Biochemist: Which surface does this nanobody cover on its target, an SH3 domain-containing protein from Actinomycetota?

The target sequence is: MDPRGAAGGNHVLTCRIIHDHVASYPDAPVFSAGEELTVESRETVWEGWVWCVNREGRGAWVPEGFVTRRGGVCTALRDYDSSELNVRAGDVVEVHEEAAGWLWCRDREGRWGWIPAFCTERREA

The starting nanobody is: QVQLVESGGGLVQAGGSLRLSCAASGSTISGYIAGWYRQAPGKQRELVAAIANEFFTKYADSVKGRFTISRDNAKNTVYLQMNSLKPGDTAVYYCNLRGAGIASTESYWGQGTQVTVSS

Predicted structure:
């Protein structure tokens, strides 16, 4: 099951991995819908992402469309799992969602995570 | 520990070219986003170019068409080819490796190499 609890469509596309990706966090933050977050300034090359920190001090990059920002207050619009998927070139994954150049995927072992689109045959971001 | 050593800077006349190199040690550059930043006196450090692989490159508007970033993972080295140099390109150029991950805080910097472009 998608750990974010999202109701997926009935049709799922697959894609082939063309470059390896190694997840950078073994214990990636999860934010709940409605959770209050602080947007902090942080250098990035990722367009369409914001650095968000929860009240417990856990931080992650979040797609801008997944949060609402009113003045200095930021709120998660949905459940968000910052987990990434470890993949190797030649792997095939299911693609369930795209956000700001990253793909939310499921591997053959049922594991879920984000992969940069530029690591896949769908390298358009 | 990860160490980055820049080379290839120097004095060059406007219109000229330079090629910067950044040799990494202590870790492979695979899995990182490599970048070049620059800082002129009295100005903030700014991104010049970044590369993850052949399908992800990014350039500052001021250098598009003139600069090319590349990487050679087998040599553990990042390059910046700078053509059609202008006096406004004068700065200390820094190599950077940063984690590609959504929650990564890894960031490593070199000591910098001076580029000076004379009119």

Structural biologist: It covers an aromatic surface bordered by glutamates. CDR3 sets I102 among target W49, W61 and W102, while CDR1 and CDR2 meet target W46, and CDR2 extends to target H19 and F118. All structures and effects on binding here are computed, not measured. Each round edits the best design so far, the template.

Biochemist: What do F56L in CDR2 and T105K in CDR3 do?

Structural biologist: Predicted binding is weaker. Leucine still meets target W46 and F118, but neighboring contacts with target I18 and H19 disappear. Lysine reaches target W51 while approaching positively charged target R42, so repulsion may contribute.

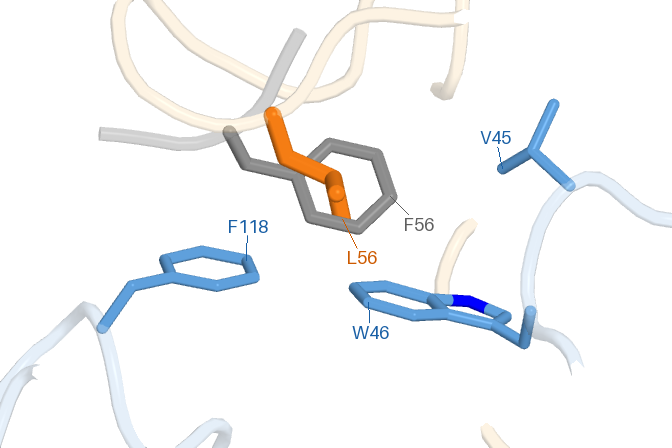
F56L beside target V45, W46 and F118, with the old side chain gray, the new orange and target residues blue. In every panel, a dashed line is a polar contact in that particular model; some don't hold up in repeat predictions, and the text doesn't count them.

Biochemist: And N53I with I102K?

Structural biologist: Predicted binding is greatly reduced, with no reliable placement of the nanobody. Isoleucine lacks the amide of N53, which hydrogen-bonds to the target F118 backbone. Lysine brings charge to the tryptophan cluster that holds I102. Either could be costly.

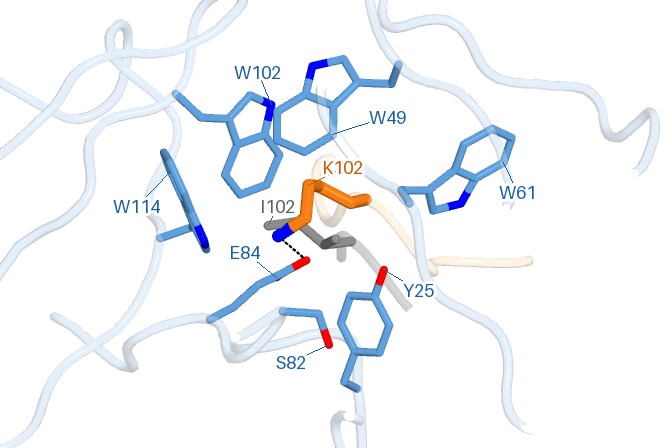
I102K with target W49, W61, E84, W102 and W114.

Biochemist: What about G101S alone, in CDR3?

Structural biologist: It is computed to be unfavorable, and the pose becomes uncertain. G101 only grazes target S24, E84 and W102, so contacts explain little. The loop may need glycine's small size or backbone freedom.

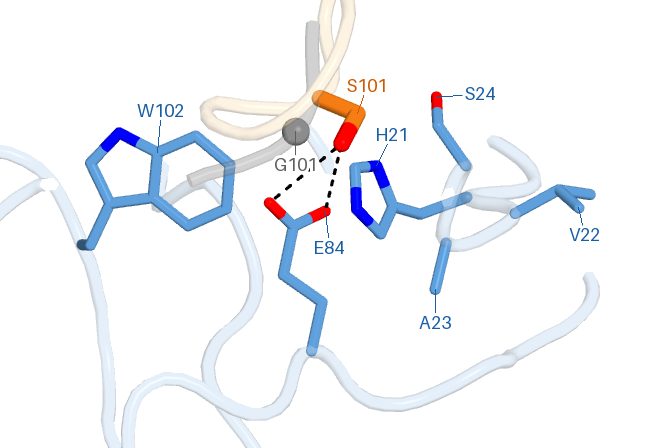
G101S near target S24, E84 and W102.

Biochemist: How does E54Y with A103G fare?

Structural biologist: Predicted binding is much weaker, and no dependable pose emerges. The edits remove a carboxylate that hydrogen-bonds to target H19 and a methyl group resting on target Y25. Their effects cannot be separated.

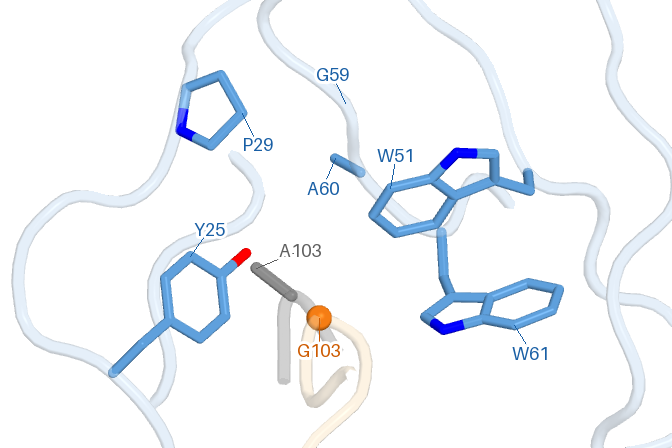
A103G near target Y25, P29 and W61.

Biochemist: What happens with F55R in CDR2 and R98Q in CDR3?

Structural biologist: Predicted binding is improved, and both enter the template. R55 keeps phenylalanine's contact with target I18 and reaches target F118 and E121, despite the nearby positive charge of target R123. Where R98 merely brushes target E43, glutamine hydrogen-bonds to target T44 and the V45 backbone. Nanobody framework R45 also gains a salt bridge to target E43. Better polar pairing may explain the gain, though neither edit is isolated.

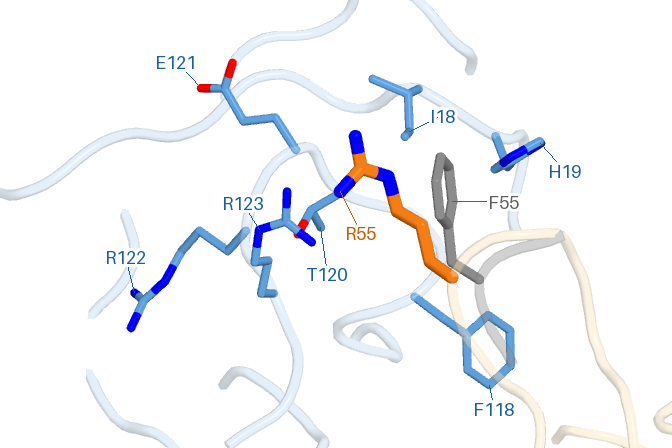
F55R with target I18, F118, E121 and R123.

Biochemist: On that template, what does I33V do in CDR1?

Structural biologist: Predicted binding is essentially unchanged, so the template keeps isoleucine. Valine is a carbon shorter but still covers target V45 and W46, which apparently suffices, although some CDR3 contacts lapse.

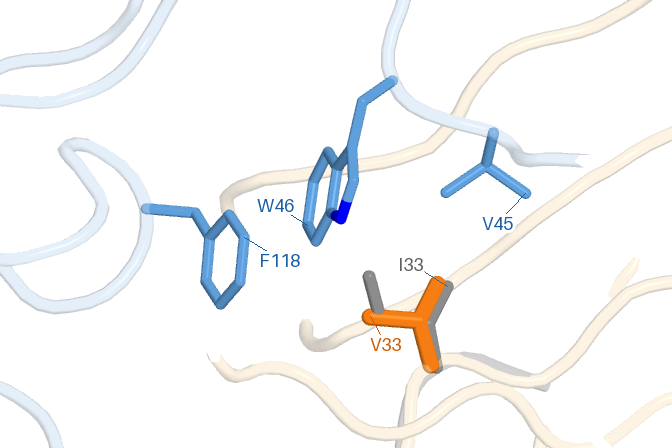
I33V beside target V45, W46 and F118.

Biochemist: And K58Y in CDR2?

Structural biologist: It is predicted to be very harmful, leaving the docking unresolved. K58 forms a salt bridge with target E47 and a hydrogen bond to the target V45 backbone. A neutral ring probably cannot replace that flexible, charged side chain.

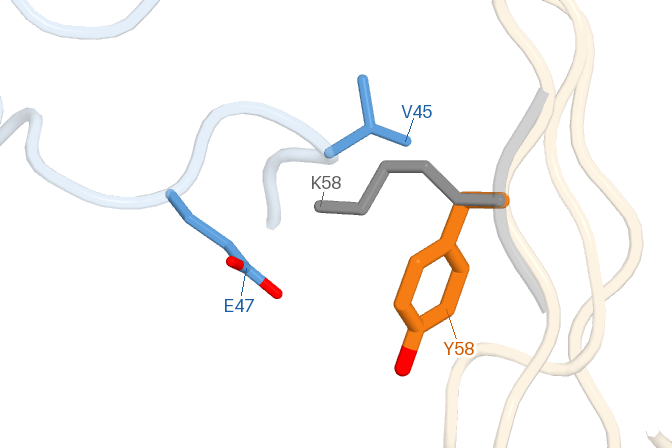
K58Y laid onto the template's pose, near target V45 and E47.

Biochemist: What about F56I with S104Q in CDR3?

Structural biologist: The pair is computed to be strongly unfavorable, with no trustworthy pose. Isoleucine removes the ring lying against target W46 and F118. S104 bonds to target W61 through its backbone, an arrangement that bulkier glutamine might disturb.

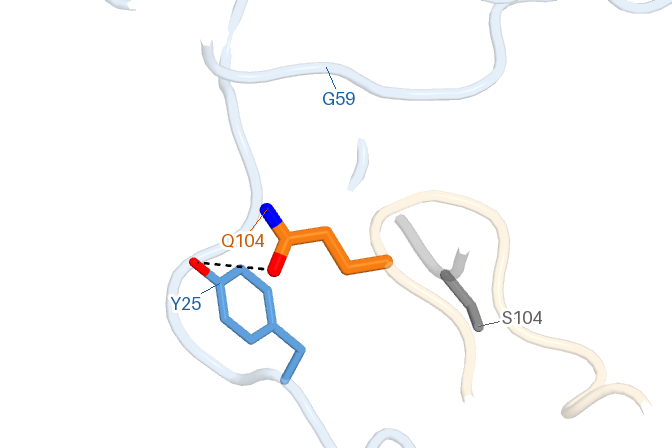
S104Q near target Y25 and G59.

Biochemist: What does F56Y do by itself?

Structural biologist: Predicted binding is reduced. Tyrosine retains target F118 but loses target W46, and nanobody K58 loses its bond to the target V45 backbone. Aromaticity alone seems insufficient, perhaps because the hydroxyl fits this nonpolar patch poorly.

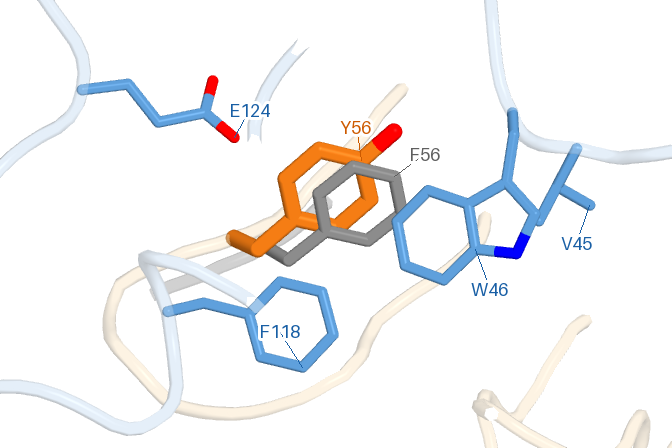
F56Y with target V45, W46, F118 and E124.

Biochemist: And F56P with S104E?

Structural biologist: Predicted binding is weaker. Neither new residue holds a lasting contact, so the ring's packing on target W46 and F118 goes, as does the backbone bond to target W61. The nanobody shifts and its T57 engages target V45, W46 and E47, perhaps compensating in part.

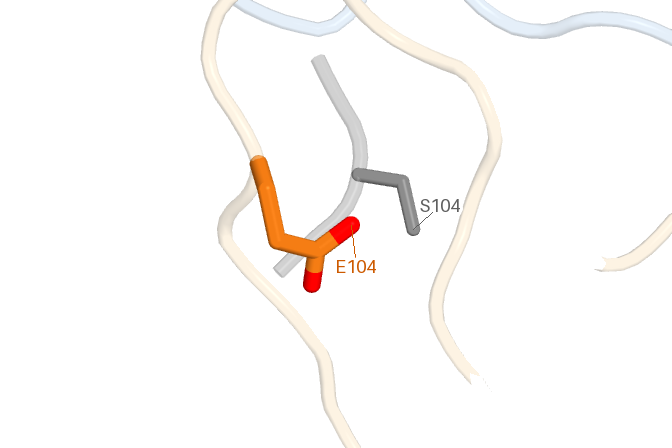
S104E, with the old binder laid onto the new pose and no target residue close enough to draw.

Biochemist: How about R55K, F56L and T105V together?

Structural biologist: They are predicted to be very harmful, and no clear binding mode remains. Lysine keeps the charge beside target E121 but lacks arginine's broad guanidinium group. Leucine removes the ring at target W46, and valine the hydroxyl near target R42. These conservative changes may add up.

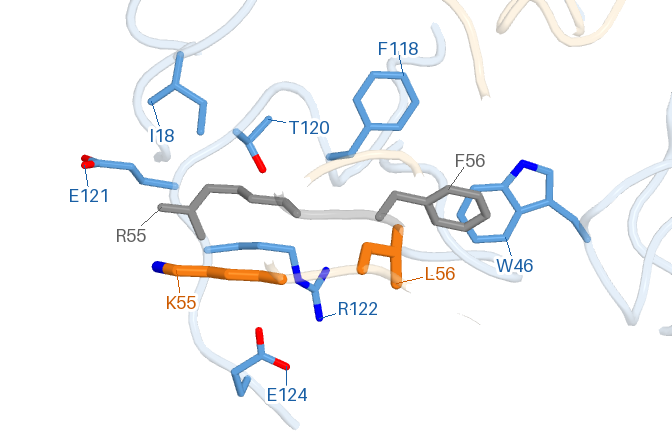
R55K and F56L with target I18, W46, F118 and E121.

Biochemist: What does A50L do in CDR2?

Structural biologist: It is computed to be unfavorable. Alanine touches target V45, while leucine also reaches target E43 and T44. However, nanobody R45 loses its salt bridge, and nanobody L47 and A52 lose their packing. The extra bulk seems to displace its neighbors.

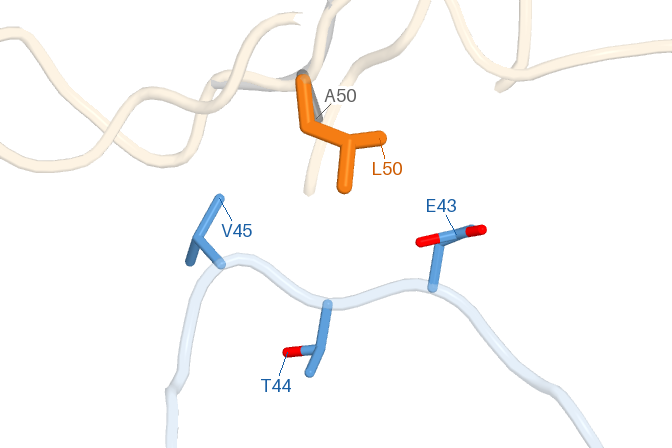
A50L near target E43, T44 and V45, with the old binder laid onto the new pose.

Biochemist: And A50S, I102Y and T105V?

Structural biologist: Predicted binding is far weaker, without a credible pose. In the template, I102 nestles among the target's tryptophans while its backbone bonds to target W61 and E84. Tyrosine may be too large there, but added polarity at target V45 or the lost hydroxyl near target R42 could also matter.

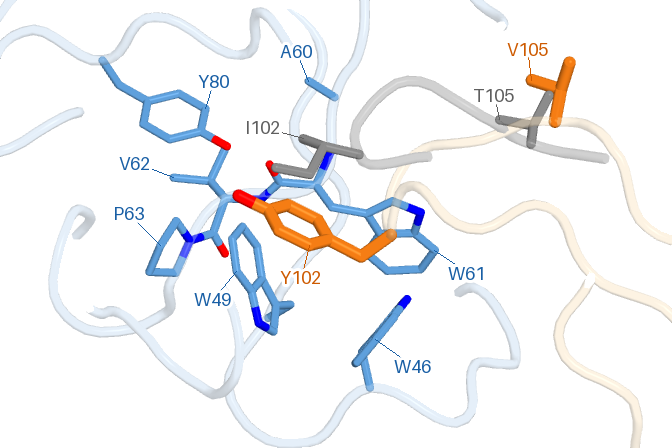
I102Y and T105V laid onto the template's pose, with target W46, W49, W61 and Y80.

Biochemist: What comes of N53I, G101R and S104A?

Structural biologist: Predicted binding is sharply reduced, and the placement is uncertain. Arginine may crowd the space glycine occupies near target W61, E84 and W102. The other edits alter residues that hydrogen-bond to target F118 and W61, so the cause is ambiguous.

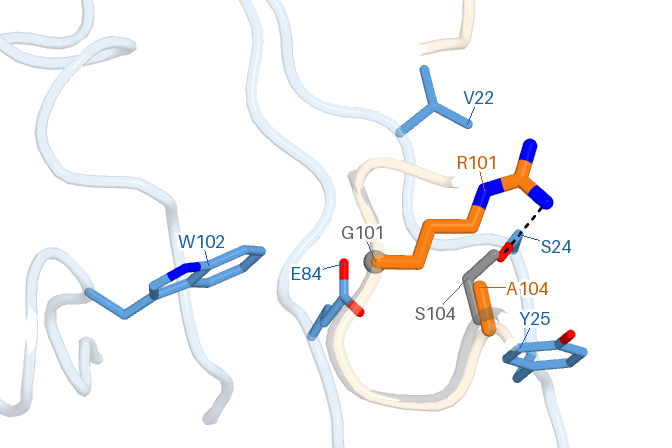
G101R and S104A with target S24, Y25, E84 and W102.

Biochemist: What about T105G?

Structural biologist: Predicted binding is much stronger, and this becomes the template. Threonine's packing against target R42 and W51 gives way to a hydrogen bond from the glycine backbone to target R42. Nanobody R55 also takes over from N53 in bonding to the target F118 backbone. Dropping the side chain plausibly lets CDR3 settle with less strain.

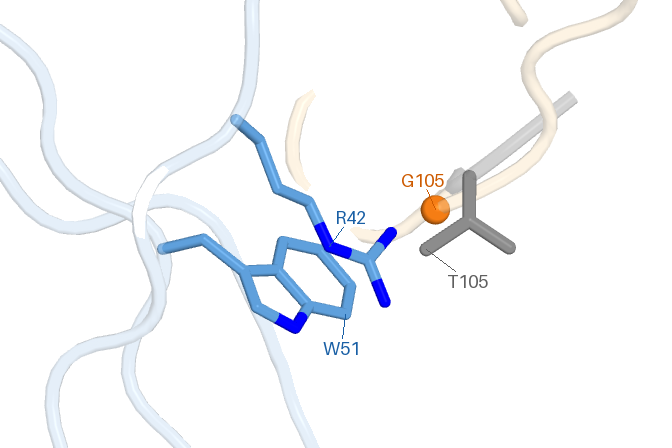
T105G beside target R42 and W51.

Biochemist: From there, what does A103V do?

Structural biologist: It is computed to be strongly unfavorable. Valine keeps alanine's backbone bond to target E84 and adds packing on target S24 and A28, yet CDR2 loses contacts with target F118 and V45. The local contacts do not explain so large a drop; branching may strain the loop.

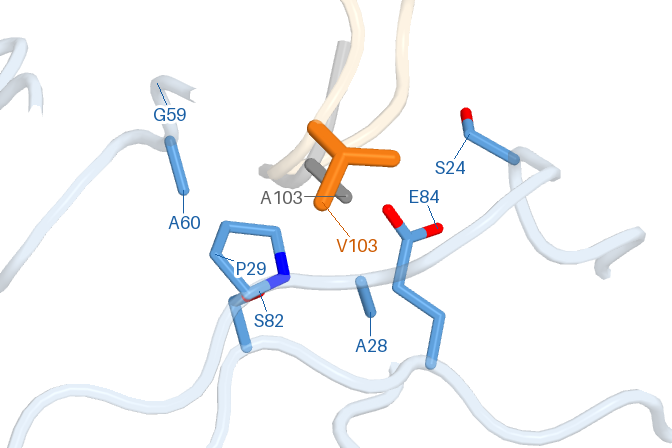
A103V with target S24, A28, S82 and E84.

Biochemist: And R55G, G101S and G105T?

Structural biologist: Predicted binding is greatly reduced. Glycine gives up arginine's hold on target I18, F118 and T120. S101 gains a hydrogen bond to target E84, and T105 keeps the backbone bond to target R42, but nanobody F56 loses target W46 and nanobody I102 loses target W61. The new contacts apparently cannot offset these losses.

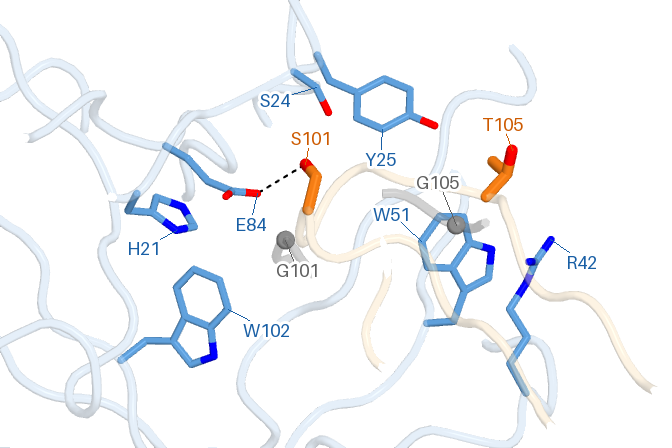
G101S and G105T with target Y25, R42, W51 and E84.

Biochemist: How do I33V, G99L and A103S fare?

Structural biologist: Together they are predicted to be helpful, and all join the template. V33 preserves packing on target V45 and W46. In CDR3, where G99 only skims target W46, leucine rests against target S24. S103 keeps the backbone bond to target E84 and adds hydrogen bonds to target S24, E84 and the Y25 backbone. A small hydroxyl seems suited to this polar niche, though its contribution is not isolated.

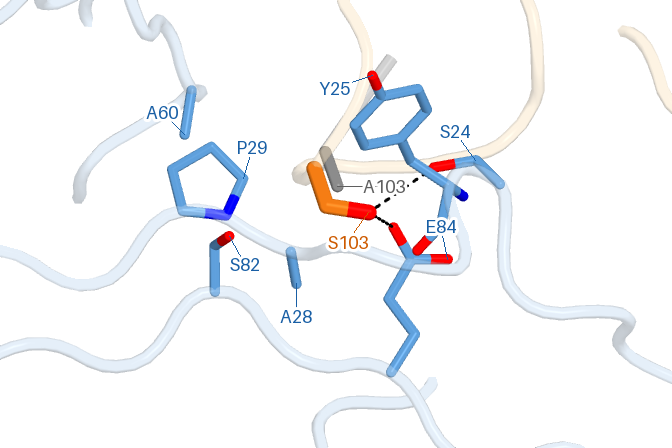
A103S with target S24, Y25, A28, S82 and E84.

Biochemist: Which design is best overall?

Structural biologist: That one, carrying I33V, F55R, R98Q, G99L, A103S and T105G. Its predicted binding is far stronger than the starting nanobody's, and its interface is modelled with confidence.

Its sequence is: QVQLVESGGGLVQAGGSLRLSCAASGSTISGYVAGWYRQAPGKQRELVAAIANERFTKYADSVKGRFTISRDNAKNTVYLQMNSLKPGDTAVYYCNLQLAGISSGESYWGQGTQVTVSS

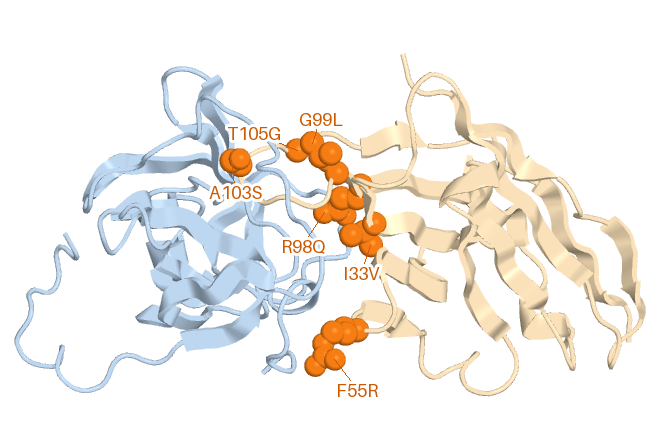
The final complex, with the target pale blue, the binder pale orange and side chains that differ from the start as orange spheres.

Biochemist: So what does this target want from a binder?

Structural biologist: The predictions favor hydrophobic anchors surrounded by matched polar groups. Binder I102 fills the tryptophan cluster, and F56 spans target W46 and F118. Binder K58 and R45 pair with target E47 and E43, respectively. Binder R55 and Q98, favored as a pair, bond to the target backbone, as does N53.

In CDR3, they favor small residues around the anchor: glycine at 101, serine or alanine at 103, and especially glycine at 105. Leucine at 99 belongs to a favorable combination, and either isoleucine or valine serves at 33.

They disfavor tyrosine at binder 56 or 58, leucine at 50, serine at 101 and valine at 103. Replacing binder N53, I102 or S104 also looks risky, though that evidence comes only from combined edits. Extra local packing is a poor bargain when it loosens the rest of the interface.